# A nanobody against a Rhizobium ferritin/DPS domain protein

The binder covers a mostly helical surface of a Rhizobium ferritin/DPS domain-containing protein, where arginines and glutamates surround a patch of alanines and aromatic side chains. All structures and binding effects here are computed, and experiments could give different answers.

Target: MAEDWRVFERLAQVFRKIAVSSDPIADGITTERFSRHLDRMENTMWSIEQATKMGYYYVTQPCEHPNDAGSRLVYEHGMEQLRYLRNFMEALAAQIEVLATYLTSPDARDEAKLVADELYGLIDRRHGRIYRVGQGFCSITAPDMERLKLEMVQNAGFEGNARKALSAVINKYNR

Starting nanobody: QVQLQESGGGLVQPGGSLRLSCAASGTIVSESFMGWYRQAPGKERELVASITSFGITVYAESVEGRFTISRDNVKNTLYLQMNSLKPEDTAMYYCRDKYTNSWGQGTQVTVSS

Predicted structure:
């Protein structure tokens, strides 16, 4: 699980390369267009981070008994957040493909495209890791609860580090 | 197994409109992560528009506000409505199912006065 989320570390590396480049933007792309796209990406990445945190938080809340309607609503809200996570990751992958067209360096373009392809594979419906979090309402064992909480911290960490790297690029072009 | 067939391309004057279609089999368009790409002579293939499995759309800056990606669940077809066409939109247009990395054969769009 955490190994697959390391795609965000590769994304962070793409952003760090952009941050140190003296002329990263392809001809015909204005700084304003570039900056606007990065802002959209940051919003998407923030939503990914929140959906990860909220989804894991709500699906790991205590279940007093299977017939508790309140606990079921909390669990179902968590599952809804994890479904949104998939959607935000799809949007991010597409935004990275657009980002690649804004970059002048062939190596930077290729790395961005590779990261997008990795995200497509990670969120692929048949092999989607996002939906393995919950095994069903009121059926998660204590060891599984601890594993899910650790997984959340690790995944949100990868997501947050990548968003921080993007924020550094944004600050370069907005200051 | 996934098969995609584009249609609707052609020659159009600047400012004109076209609607591209991508008929799909072996996949369900309304549940797929799909996109339209284009390739002009001597250039790399580039993403034009995507639609996520939940219906969120993403556009390249060069087409935003002029192009609209959509889908028809009954016909199992992906669309690209292209308005206010410009000569720089001239390219071969392809649809893609991003999960299976399946591509259509392409349809030519030519915008010239």

Numbering is sequential along each chain and follows no antibody scheme. Each design makes one swap in the working design, the best so far, which is initially the starting nanobody.

## CDR3 beside Glu97 and Tyr120

K98L replaces a CDR3 lysine that forms a salt bridge with target Glu97 and both hydrogen-bonds to and packs against target Tyr120. Predicted affinity falls far below that of the working design. The variant has no reliable placement on the target, perhaps because a branched, nonpolar side chain sits poorly beside the Glu97 carboxylate.

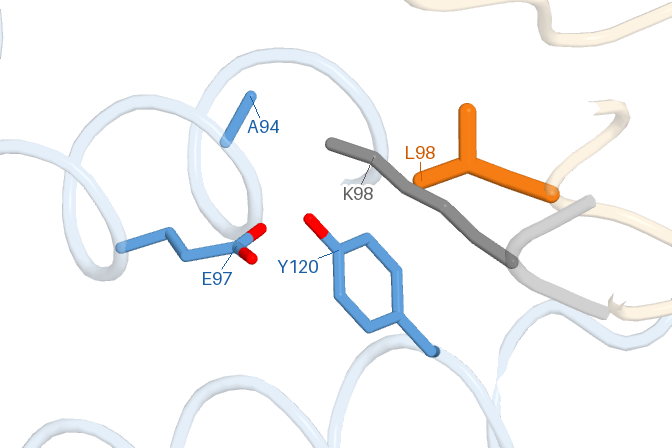
K98L near target Glu97 and Tyr120, with the old side chain gray, the new one orange and target residues blue. The close-ups each come from a single predicted structure, whose polar contacts are dashed; the text counts only contacts that most of the models share.

## CDR2 along Arg83, Asn87 and Glu90

S53H changes a serine that hydrogen-bonds to target Glu90 through both backbone and side chain. The variant shows reduced predicted binding, and its position on the target is uncertain. An imidazole ring probably needs more room than this close approach allows.

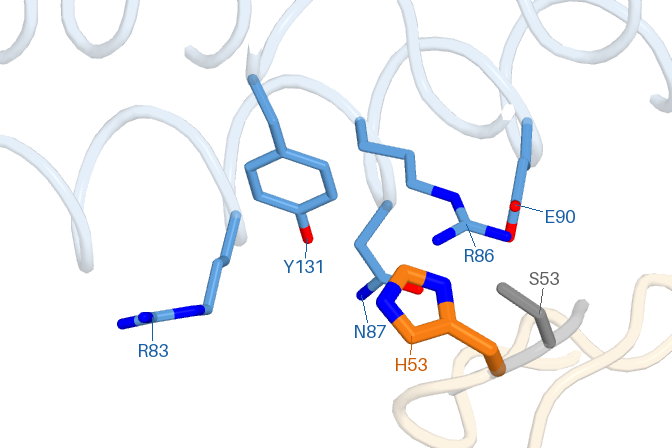
S53H with target Arg86, Asn87 and Glu90.

F54N removes a ring that lies against target Arg83 and Asn87. Taken on its own, the swap appears neutral for predicted binding. Asparagine still touches Asn87, although binder Thr52 and Ile56 lose their contacts with that residue and binder Glu61 loses its salt bridge to target Arg36. The ring seems dispensable, but with no gain the working design stands.

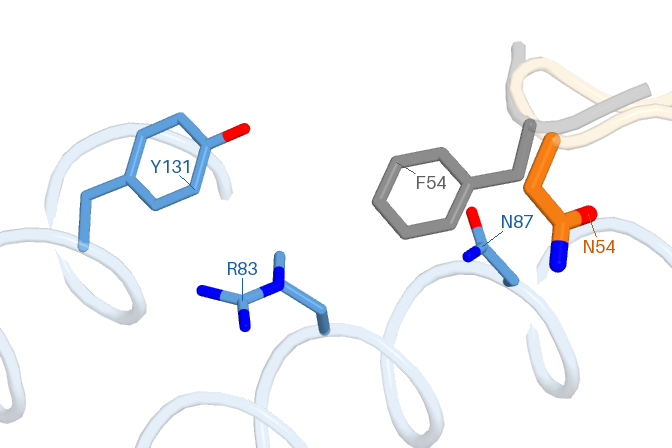
F54N with target Arg83 and Asn87.

S53G removes the serine hydroxyl that bonds to target Glu90. In the modelled complex, this variant binds about as favorably as the working design and is not carried forward. The backbone hydrogen bond survives, binder Phe54 adds contacts with target Tyr84 and Asn87, and binder Ile56 reaches target Phe88. These may compensate for the hydroxyl, and smallness seems to matter more here than polarity.

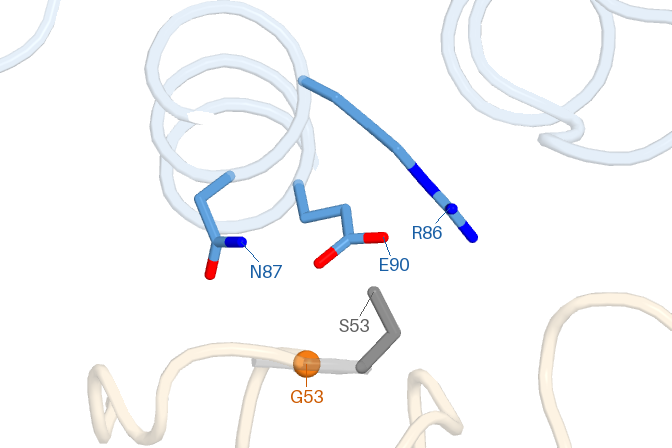
S53G with target Arg86, Asn87 and Glu90.

## The loops surrounding Glu90

F33Y adds a hydroxyl to the CDR1 ring that packs against target Glu90 and Tyr120. Relative to the working design, it is predicted to disfavor complex formation. No dependable binding geometry emerges, and a snug site may leave the hydroxyl without space or a partner.

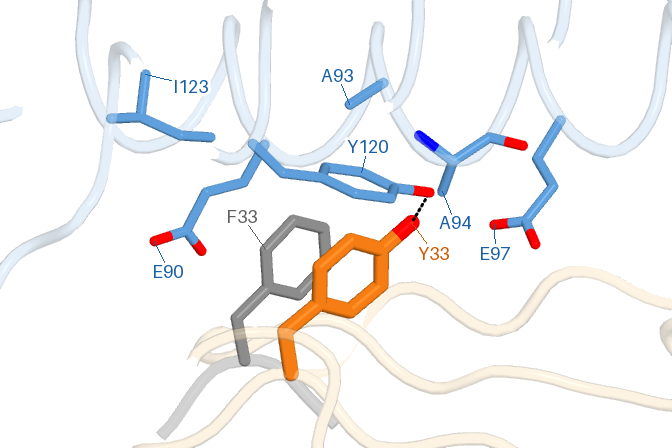
F33Y among target Glu90, Ala94, Tyr120 and Ile123.

Y99W replaces a CDR3 tyrosine that hydrogen-bonds to target Arg86 and Glu90 and rests on target Ile123 and Asp124. Computed affinity stands below that of the working design, and the complex is poorly defined. Tryptophan is bulkier and probably cannot reproduce the hydroxyl's bonds.

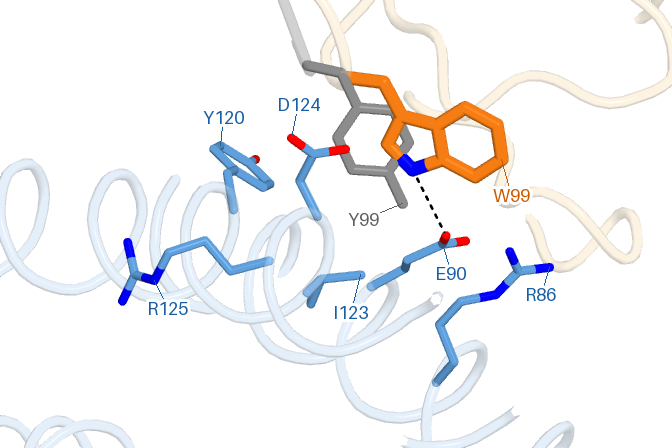
Y99W with target Arg86, Glu90, Ile123 and Asp124.

S53R puts a long, positive side chain in place of the CDR2 serine bonded to target Glu90. The variant shows greatly reduced predicted binding and finds no convincing fit. Arginine could in principle pair with the glutamate, but its bulk likely prevents the loop's close approach, and target Arg86 nearby may repel it.

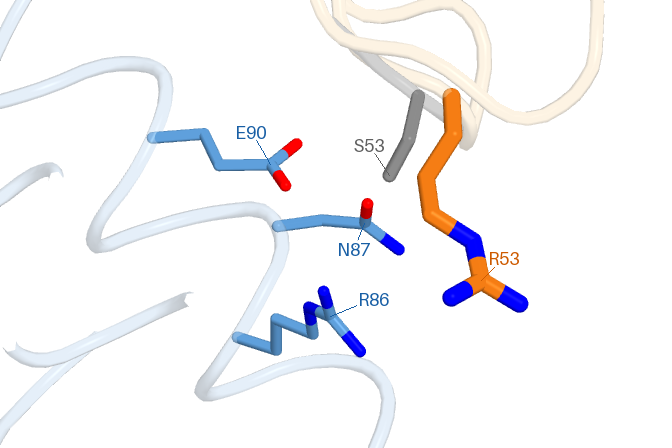
S53R with target Arg86, Asn87 and Glu90.

F33W enlarges the CDR1 ring lying on target Glu90 and Tyr120. On its own, the swap appears to disfavor modelled binding strongly, leaving the nanobody without a clear placement. Together with the tyrosine result, this suggests that phenylalanine already fills the available space.

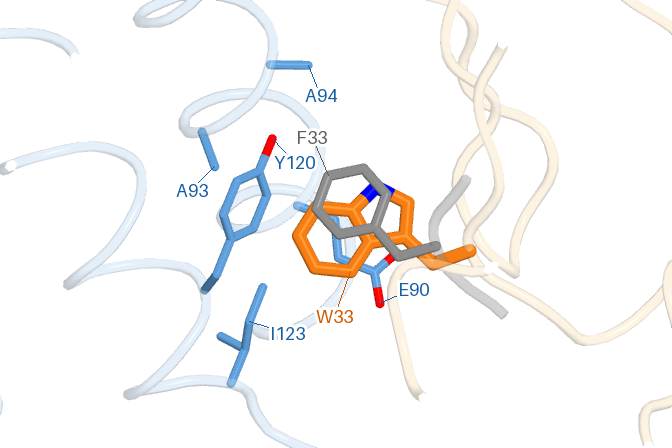
F33W among target Glu90, Ala94, Tyr120 and Ile123.

T52F replaces a CDR2 threonine that hydrogen-bonds to target Asn87 and packs on target Glu90. In the modelled complex, the variant binds far less favorably than the working design. Its arrangement is uncertain, but phenylalanine cannot make that hydrogen bond and probably crowds the helix.

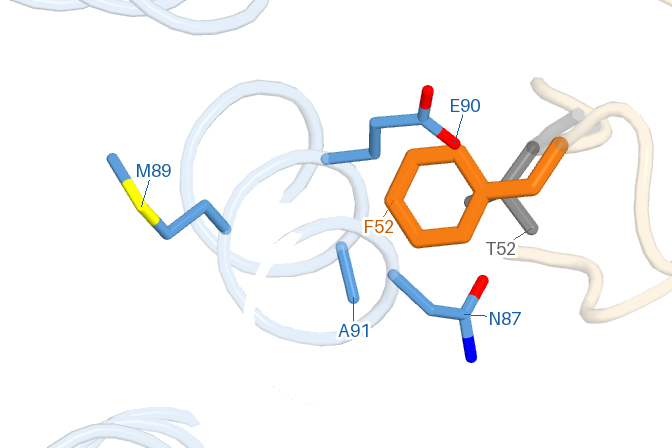
T52F laid onto the working design's pose, with target Asn87, Glu90 and Ala91.

## CDR2 against the Arg83 to Ala91 stretch

F54E puts a carboxylate in place of the ring that contacts target Arg83 and Asn87. Relative to the working design, it is predicted to favor complex formation, and the variant becomes the new working design. Glu54 packs on Asn87 and adds a backbone hydrogen bond to it, while binder Glu61 loses its salt bridge to target Arg36. Since neutral asparagine brings no gain, attraction to Arg83 is a plausible reason, although this model shows no salt bridge between them.

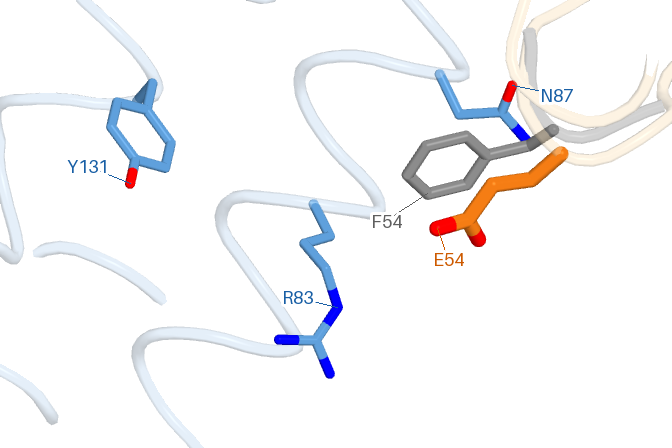
F54E with target Arg83 and Asn87.

T52F is now tested alongside Glu54, where the threonine bonds to target Asn87 and packs on target Glu90 and Ala91. Predicted affinity stands far below that of the working design, again with no trustworthy complex. The change at position 54 apparently makes no room for a ring here.

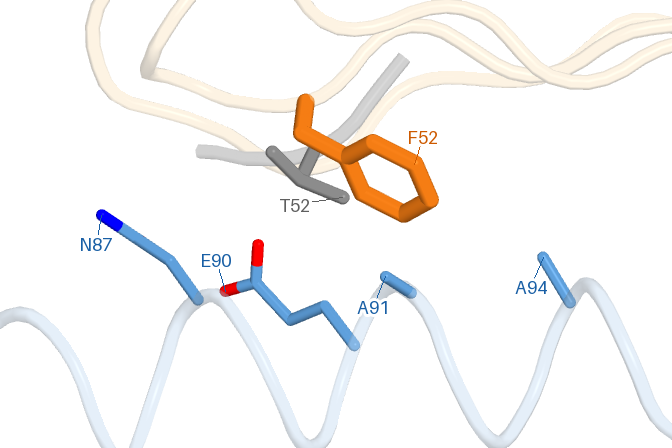
T52F with target Asn87, Glu90, Ala91 and Ala94.

## CDR3 over Tyr120 and Ile123

Y99F removes the hydroxyl from a tyrosine that now hydrogen-bonds to target Glu90 and the backbone of target Ile123, while packing on both and on Asp124. The variant shows sharply reduced predicted binding and cannot be placed with confidence. With tryptophan also disfavored, the hydroxyl's bonds seem to supply something that an aromatic ring alone cannot.

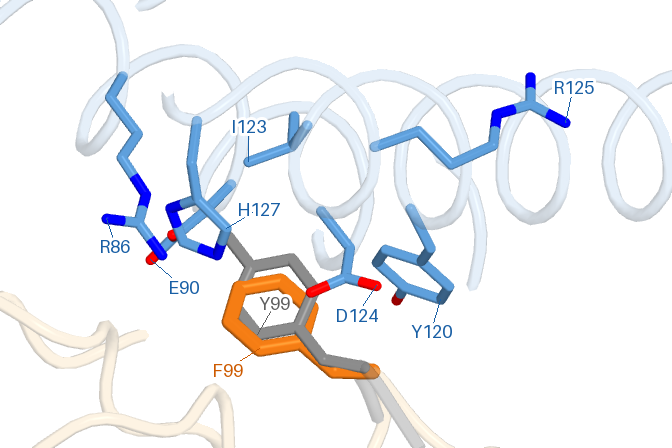
Y99F with target Glu90, Ile123 and Asp124.

K98N shortens and neutralizes the lysine that pairs with target Glu97 and bonds to target Tyr120. Taken on its own, it appears to favor computed binding, and it joins Glu54 in the working design. Asn98 keeps only the packing on Tyr120, so the contacts do not explain the gain. The salt bridge is evidently dispensable, and a compact amide may cost less to bury than a charge while suiting these polar surroundings better than leucine, which was tested before F54E.

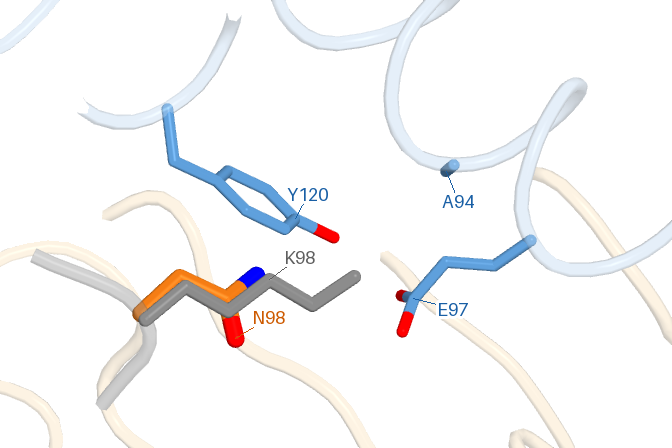
K98N with target Ala94, Glu97 and Tyr120.

## The CDR2 turn around Asn87

T52D gives a negative charge to the position where threonine bonds to target Asn87 and rests on target Glu90 and Ala91. In the modelled complex, the variant binds much less favorably than the working design and has no well-defined orientation. Repulsion from Glu90 is a likely cause. Given the phenylalanine results, this site seems to need a side chain both small and uncharged.

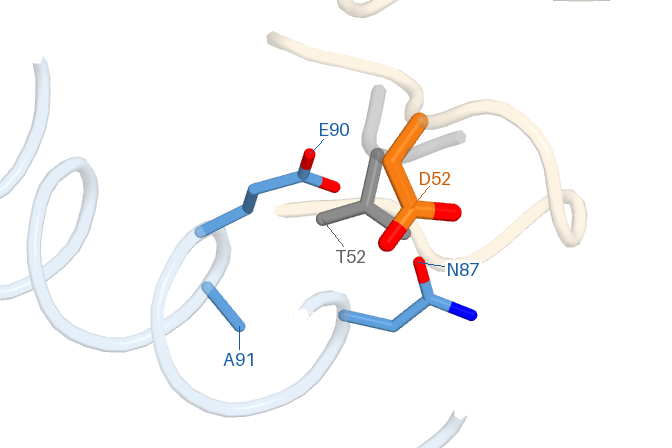
T52D with target Asn87, Glu90 and Ala91.

G55N adds a side chain to a glycine that only grazes target Asn87. Relative to the working design, it is predicted to favor complex formation, and it is carried forward with Glu54 and Asn98. Asparagine makes equally little contact, so the interface offers no explanation. It tolerates many of the turn conformations that glycine adopts and may steady the loop.

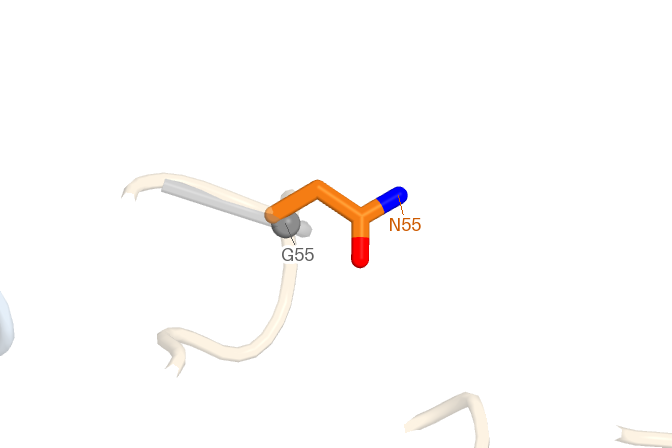
G55N, with no target residue close enough to be drawn.

S53D replaces the serine hydrogen-bonded to target Glu90 with an acid. Computed affinity stands far below that of the working design, and no credible complex forms. Aspartate probably combines the crowding suspected for histidine and arginine with repulsion from Glu90.

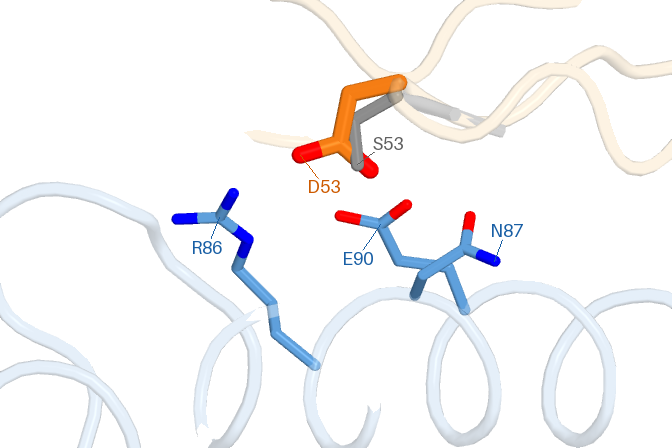
S53D laid onto the working design's pose, with target Arg86, Asn87 and Glu90.

## The whole interface

The best design is F54E/G55N/K98N. It is predicted to bind far better than the starting nanobody, and its interface is modelled with confidence. Here binder Glu54 does form a salt bridge with target Arg83.

Final nanobody: QVQLQESGGGLVQPGGSLRLSCAASGTIVSESFMGWYRQAPGKERELVASITSENITVYAESVEGRFTISRDNVKNTLYLQMNSLKPEDTAMYYCRDNYTNSWGQGTQVTVSS

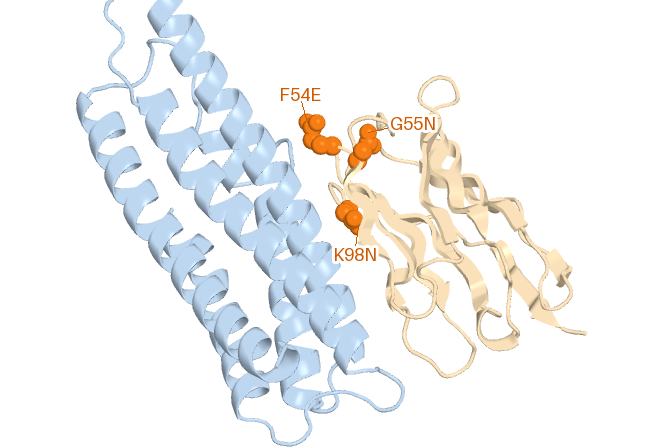
The final complex, with the target pale blue, the binder pale orange and the side chains from F54E/G55N/K98N as orange spheres.

The predictions favor a close fit around target Glu90, carried by binder positions 33, 52, 53 and 99. Position 33 wants phenylalanine against target Tyr120 and Ile123, and position 99 wants tyrosine with its hydroxyl available to Glu90. Position 52 favors a small, neutral hydrogen-bonding residue such as threonine, and position 53 accepts serine or glycine. Around this core, the models prefer an acid at 54 facing target Arg83, asparagine in the turn at 55, and a compact polar residue at 98 against target Tyr120.

Other binder contacts persist but are untested. Leu47, Ile56 and Val58 cover the target helix from Phe88 to Glu97, and Tyr37 hydrogen-bonds to target Glu97. Binder Glu44, Glu61 and Glu64 pair with target Lys113, Arg33 and Arg40, respectively.

The predictions argue against leucine at 98, losing the hydroxyl at 99, extra bulk at 33, 52, 53 or 99, and acids at 52 or 53 beside target Glu90.